An arginine juts from a helix of the target, a DUF982 domain-containing protein from Pararhizobium, near a hydrophobic patch and an exposed strand edge. The binder is an 87-residue minibinder. Every structure and binding outcome here is predicted, not measured.

Target: MPQIHWQKPVKVASHEGEEHIIPGPAEALRSLDRWIRREGCFYERAKDRCHAALELGQPPEDARRAFIVAALDMDVPCARRRL

Starting binder: DDDGVWIRGQTELNPEGVPVLSVQVRSEELARRLFALFEEAKEHGLMARHAGRLNRVEVYAPDLSPEEYEEYLEIIVERMADVLASA

Modelled complex:
């Protein structure tokens, strides 16, 4: 079965200096699970959007954007949504 | 030759204890677009630096409270993602 792939991949350089090429939401989930920092609202949102693309037929490009946000959000909490 | 966007992002404290969001990309044009995104934001206390040789943009807010910084940074990260996702 073909994998769900984004129109363009995302390439993420980790703090360890390794580059990972992420062509779609399944690969993004595997990448997120290997990150040193695995917490925060943007991290969780990226996981949720990738699952939604794979399991609920939501647009895969929404997951791509959410993954990009998570890749930028190393220490930025979602303070306005503390509950 | 590379399809898609390359990103290296992190937030660190500078020696003065101010949080700095640093984003590095591989496209000089993309780095300029990210930098241009913040030039109009300096009236809100956000500052940006462009290390053009490294295609790196740094964003920080030395005069904001931690709560204000977090609020504006969340907005900025979303806008940066819009720029990066278009690539």
């Amino acid at each position: 079965m073909p994998q769900i792939h984004w129109q363009k991949p995302v390439k993420v350089a980790s703090h360890e200096g390794e580059e990972h090429i992420i062509p779609g939401p399944a690969e993004a989930l595997r990448s997120l699970d290997r990150w040193i920092r695995r917490e925060g609202c943007f991290y969780e949102r990226a996981k949720d959007r990738c699952h939604a693309a794979l399991e609920l037929g939501q647009p895969p490009e929404d997951a791509r954007r959410a993954f990009i946000v998570a890749a930028l959000d190393m220490d930025v909490p979602c303070a306005r949504r503390r509950l | 030759d590379d399809d898609g966007v390359w990103i290296r992002g992190q937030t660190e404290l500078n020696p003065e204890g101010v949080p700095v969001l640093s984003v590095q990309v591989r496209s000089e044009e993309l780095a300029r677009r990210l930098f241009a995104l913040f030039e109009e934001a300096k009236e809100h206390g956000l500052m940006a630096r462009h290390a053009g040789r490294l295609n790196r943009v740094e964003v920080y807010a030395p005069d904001l409270s931690p709560e204000e910084y977090e609020e504006y940074l969340e907005i900025i990260v979303e806008r940066m993602a819009d720029v990066l996702a278009s690539a």

Mutations are always in the binder. Each design is built on and compared with the current lead, initially the starting binder, and its mutations carry forward only if it takes over.

## Design 1

The mutations are aspartate 3 to proline, glutamate 70 to aspartate and glutamate 78 to leucine. Asp3 grazes the target, Glu70 touches target Ala79, and Glu78 forms salt bridges with target Arg45 and Arg65. Predicted affinity: much worsened. No reliable complex emerges, perhaps because leucine cannot pair with those arginines.

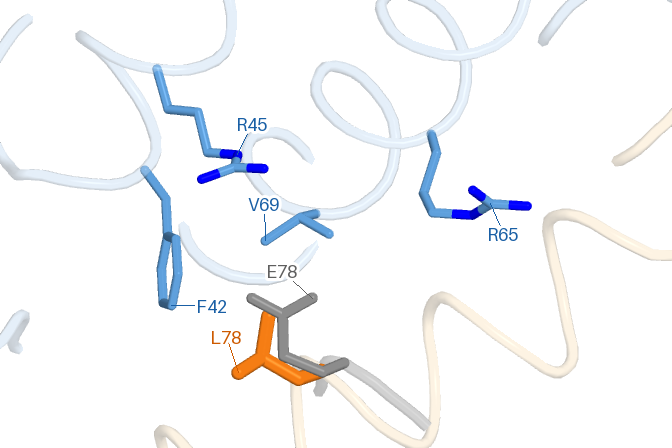
Glutamate 78 to leucine near target Arg45 and Arg65, with old side chain gray, new orange and target residues blue. Here and below, any dashes link polar atoms that lie close in one sampled model; some don't hold up in repeat predictions, and the text doesn't count them.

## Design 2

Next come glycine 9 to serine, threonine 11 to valine and aspartate 82 to glutamate. Gly9 and Thr11 skim the target, while Asp82 pairs with target Arg65. These are predicted to make little difference to binding. Ser9 hydrogen-bonds to target Leu72's backbone and Val11 meets target Val76, but binder positions 78 and 82 lose their Arg65 salt bridges. Gains and losses may cancel, and the current lead stays.

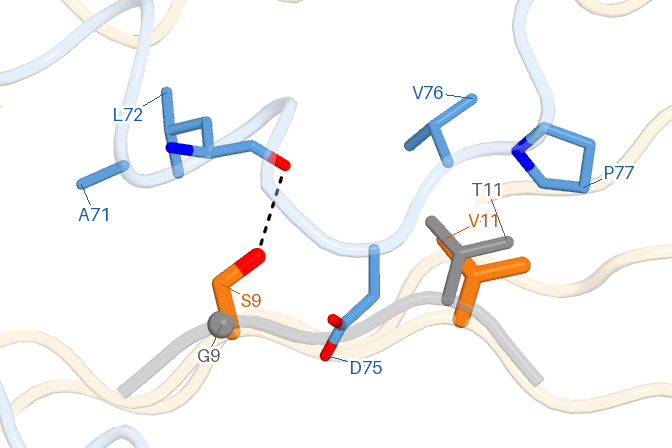
Threonine 11 to valine and glycine 9 to serine near target Leu72, Asp75 and Val76.

## Design 3

This design takes aspartate 2 to proline, aspartate 3 to glutamate and glycine 9 to serine. Only Asp2 has a firm contact, a salt bridge with target Lys11. The complex is predicted to form far more readily, making this the current lead. Pro2 lets go, Glu3 makes a backbone hydrogen bond with Lys11, and Ser9 again engages target Leu72. These bonds may secure both ends of the binder's first strand, though no mutation is isolated.

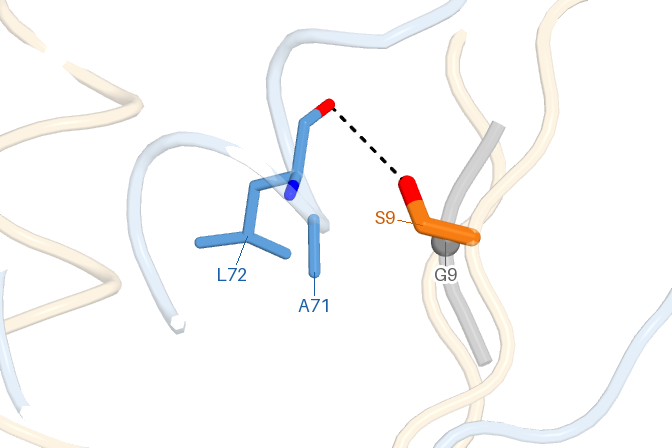
Glycine 9 to serine beside target Ala71 and Leu72.

## Design 4

The changes are glycine 4 to isoleucine and valine 5 to isoleucine. Gly4 brushes the target; Val5 pairs its backbone with target Pro9 and Lys11 and rests on Val10. The short version: predicted binding is much worse. The complex cannot be placed with confidence, and extra bulk may hinder strand pairing.

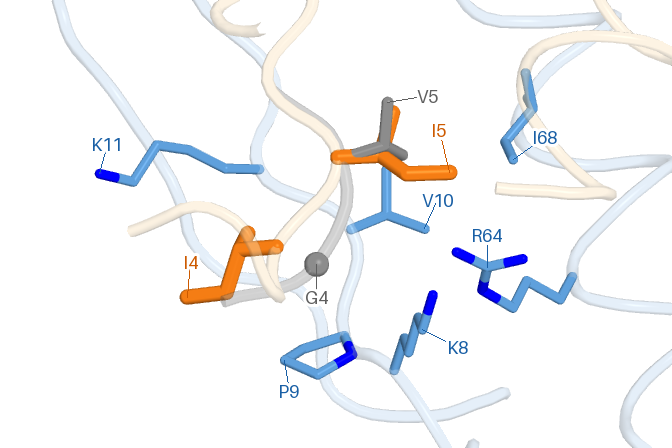
Glycine 4 and valine 5 to isoleucine near target Pro9, Val10 and Lys11.

## Design 5

Here the mutations are arginine 26 to threonine and serine 86 to arginine. Arg26 pairs with target Glu19, and Ser86 grazes target Lys8. Against the current lead, predicted affinity drops sharply. Thr26 holds no contact and Arg86 still only grazes, so the missing salt bridge is the likelier cause.

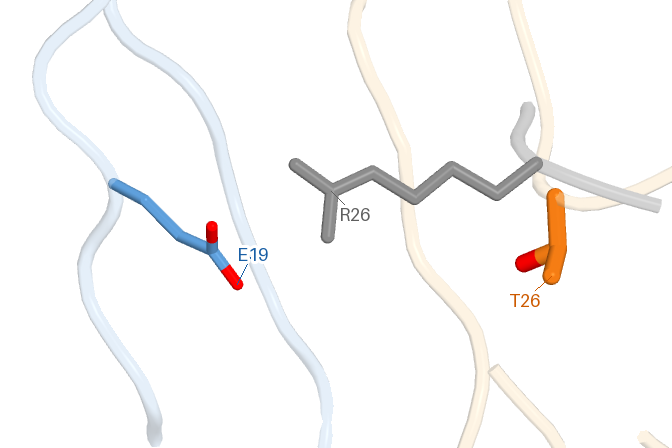
Arginine 26 to threonine opposite target Glu19.

## Design 6

Logged: tryptophan 6 to glutamate and leucine 84 to valine. Trp6 lies across target Lys11, Ala13 and Glu19; Leu84 covers target Ile68 and Leu72. Computed affinity: far lower. No dependable arrangement appears. Both replacements shrink hydrophobic surfaces, and Glu6 may repel target Glu19.

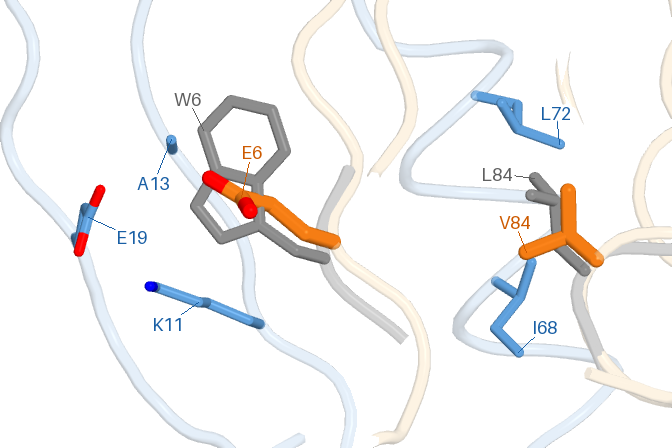
Tryptophan 6 to glutamate and leucine 84 to valine near target Glu19, Ile68 and Leu72.

## Design 7

This pair is glutamate 70 to phenylalanine and leucine 84 to methionine. Glu70 now touches target Cys78 and pairs with Arg80, while Leu84 sits on the hydrophobic patch. The pair is expected to impair binding severely. The binder shifts, Phe70 finds target Phe42, and Met84 hardly reaches target Leu72. One aromatic contact apparently cannot repay the lost packing and salt bridge.

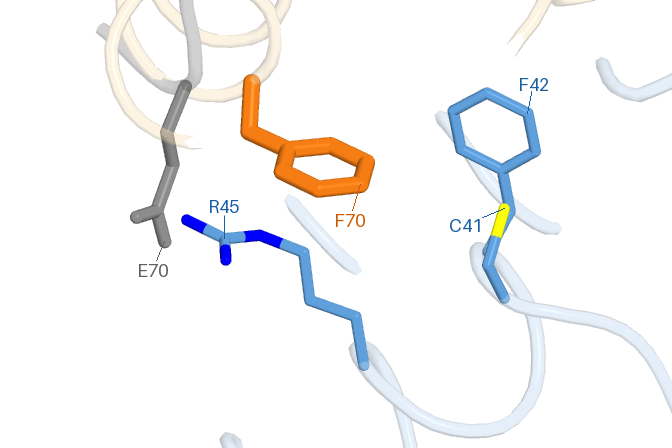
Glutamate 70 to phenylalanine near target Phe42, with the old binder overlaid on the new pose.

## Design 8

The mutations are arginine 8 to valine, serine 9 to methionine and alanine 87 to glutamine. The originals hydrogen-bond with target Ser14, Leu72 and Arg64, respectively. The complex is expected to form much less readily. Its geometry is uncertain, plausibly because Val8 and Met9 lack the polar side chains that tether the strand.

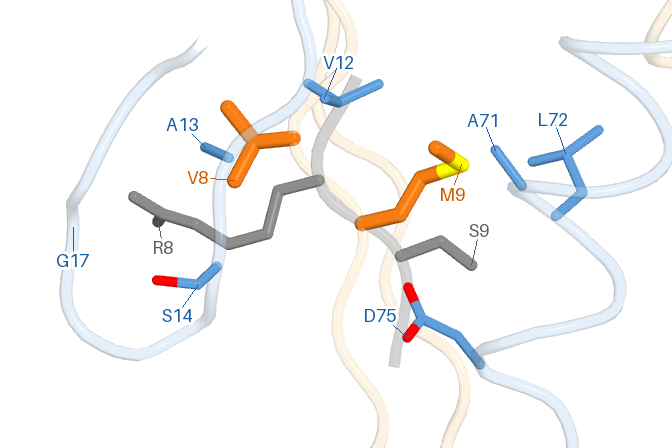
Arginine 8 to valine and serine 9 to methionine near target Ser14 and Leu72.

## Design 9

Next are glutamate 3 to threonine, glutamate 70 to proline and alanine 85 to glycine. Glu3 bonds with target Lys11, Glu70 with target Arg80, and Ala85 with target Arg64. In short, modelled binding is worse. Thr3 adds a hydrogen bond and Gly85 keeps one, but Pro70 trades the salt bridge for contact with target Pro77. Proline and glycine may also loosen the helix.

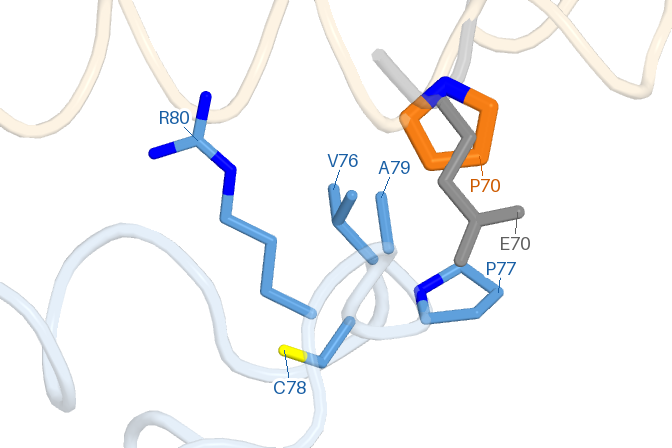
Glutamate 70 to proline near target Pro77 and Arg80.

## Design 10

This design takes isoleucine 7 to glutamine, arginine 26 to glutamate and alanine 81 to valine. Ile7 pairs with the target strand and touches its Ile68; Arg26 meets target Glu19, and Ala81 target Arg65. Modelled affinity falls far below the current lead's. No convincing complex results. Burying a polar glutamine and facing Glu19 with another acid could each contribute.

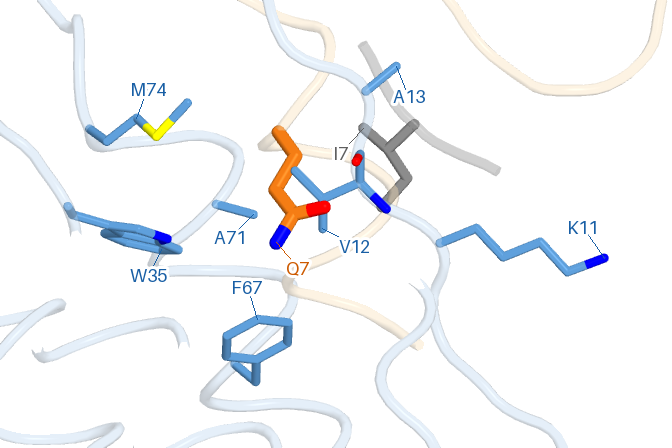
Isoleucine 7 to glutamine near target Val12 and Ala71, overlaid on the earlier pose.

## Design 11

Logged: serine 9 to methionine, leucine 73 to methionine and alanine 81 to tyrosine. The originals touch target Leu72, Val76 and Arg65, respectively. Predicted affinity: greatly reduced. Met9 loses the hydrogen bond, Met73 disengages, and Tyr81 reaches target Val10 and Ile68. The binder shifts and sheds some strand pairing, suggesting the ring wedges into a tight space.

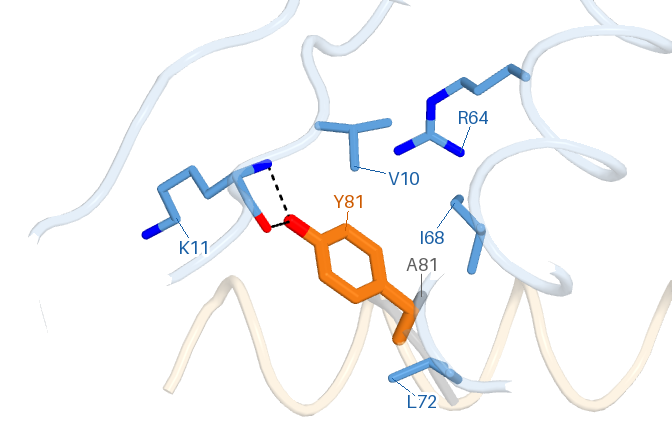
Alanine 81 to tyrosine near target Val10 and Ile68, with the old binder overlaid on the new pose.

## Design 12

The changes are tyrosine 69 to leucine, leucine 73 to arginine and glutamate 78 to tryptophan. Tyr69 has no lasting contact, Leu73 touches target Val76, and Glu78 holds target Arg45 and Arg65. These are predicted to weaken binding greatly. No trustworthy complex emerges; as in design 1, removing Glu78's charge is a suspect.

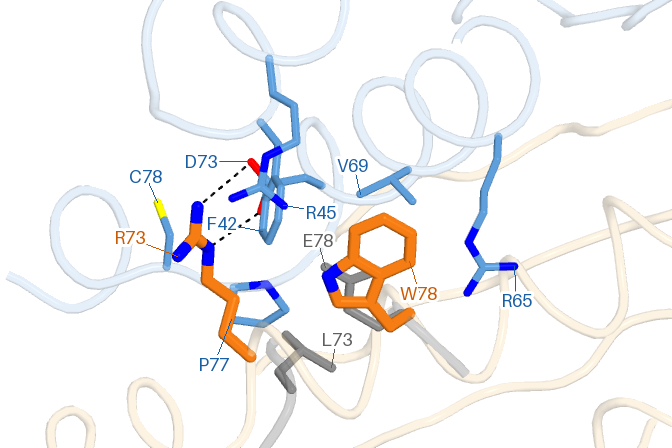
Glutamate 78 to tryptophan and leucine 73 to arginine near target Arg45, Arg65 and Pro77.

## Design 13

The mutations are phenylalanine 38 to lysine and glutamate 74 to proline. Phe38 makes no stable target contact, and Glu74 leans on target Phe42. The complex is predicted to form more readily, so this becomes the current lead. Lys38 stays off the target and Pro74 still meets Phe42. A nonpolar ring may suit that neighbor, but the contacts do not explain the gain.

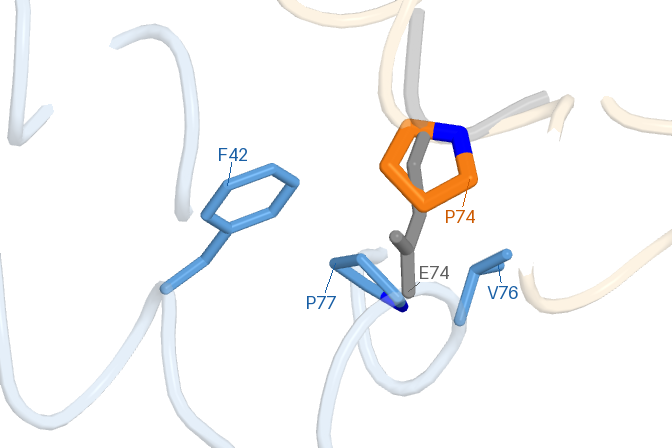
Glutamate 74 to proline beside target Phe42.

## Design 14

Here come leucine 13 to glutamine, tyrosine 69 to arginine and aspartate 82 to histidine. Only Asp82 holds the target, through its Arg65 salt bridge. The short version: predicted binding is far weaker. The docking is unresolved. Design 2 tolerates losing this bridge, so the other mutations may share responsibility.

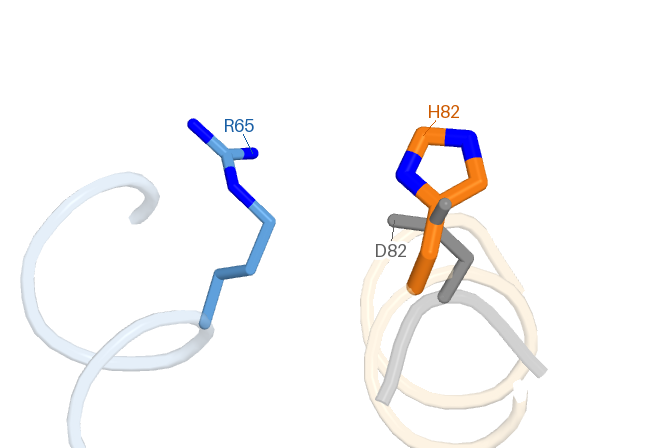
Aspartate 82 to histidine beside target Arg65.

## Design 15

This set is leucine 21 to histidine, tyrosine 69 to methionine and alanine 85 to leucine. Leu21 skims target Leu72, Tyr69 stays clear, and Ala85 bonds with target Arg64. Relative to the current lead, predicted affinity declines. His21 takes over Ser9's hydrogen bond to Leu72, and Leu85 meets target Arg65 and Ile68. Binder Val5 and Glu78 each lose a contact, suggesting that added bulk disturbs the fit.

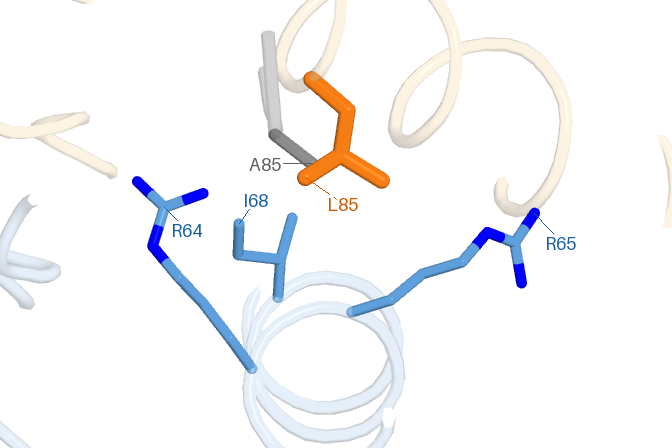
Alanine 85 to leucine near target Arg64, Arg65 and Ile68.

## Design 16

Logged: glycine 4 to phenylalanine, glutamine 10 to tyrosine and proline 19 to tryptophan. Gly4 brushes the target, Gln10 hydrogen-bonds to target His15, and Pro19 has no regular partner. Expected affinity: worsened. Phe4 rests on target Pro9 and Lys11, and Tyr10 on His15. That packing seemingly cannot offset the lost polar contacts of binder Asp1, Gln10 and Ala87.

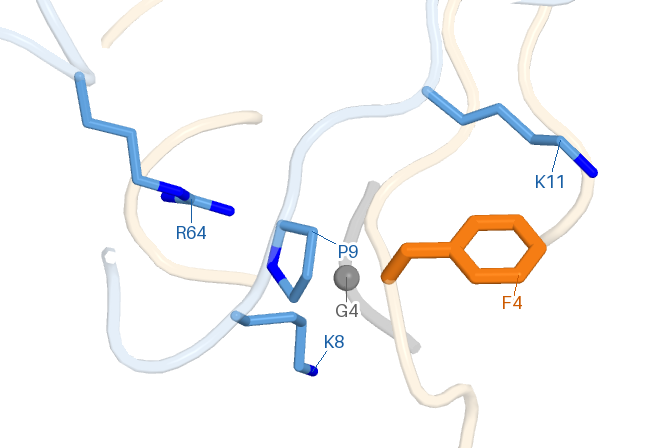
Glycine 4 to phenylalanine near target Pro9 and Lys11.

## What the target wants

Design 13 is the best overall, with a confidently modelled interface and predicted binding far above the start. It carries Pro2, Glu3, Ser9, Lys38 and Pro74.

Final binder: DPEGVWIRSQTELNPEGVPVLSVQVRSEELARRLFALKEEAKEHGLMARHAGRLNRVEVYAPDLSPEEYEEYLPIIVERMADVLASA

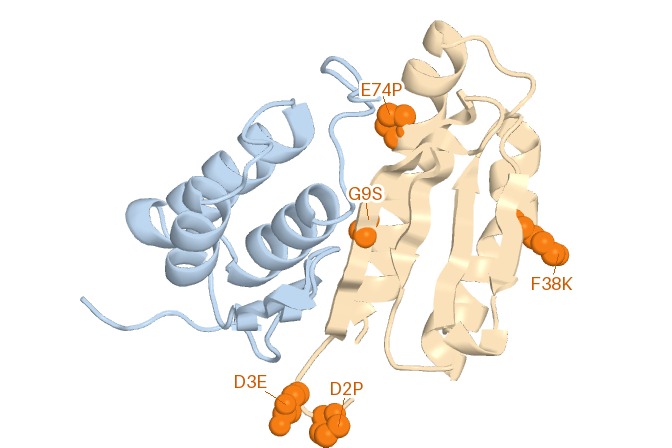
The final complex, target pale blue and binder pale orange, with side chains changed from the start as orange spheres.

Because mutations come in groups, preferences at single positions remain inferences. The predictions favor a binder strand paired with target Pro9 to Ala13 through Val5 and Ile7, with aromatic Trp6 lying across it. Polar Arg8, Ser9 and Gln10 add hydrogen bonds. Hydrophobic Ile7, Val23, Val77 and Leu84 cover target Ile68 and Leu72, while Leu73 meets target Val76 and Pro74 meets target Phe42.

They also favor matched charges: acidic Glu78 and Asp82 facing target Arg65, with Glu78 also reaching Arg45, and basic Arg26 facing target Glu19. Avoid removing these charges, replacing Leu84, making Ile7 polar, or adding bulk at binder positions 4, 81 and 85. New packing that comes at the cost of established contacts generally accompanies weaker predicted binding.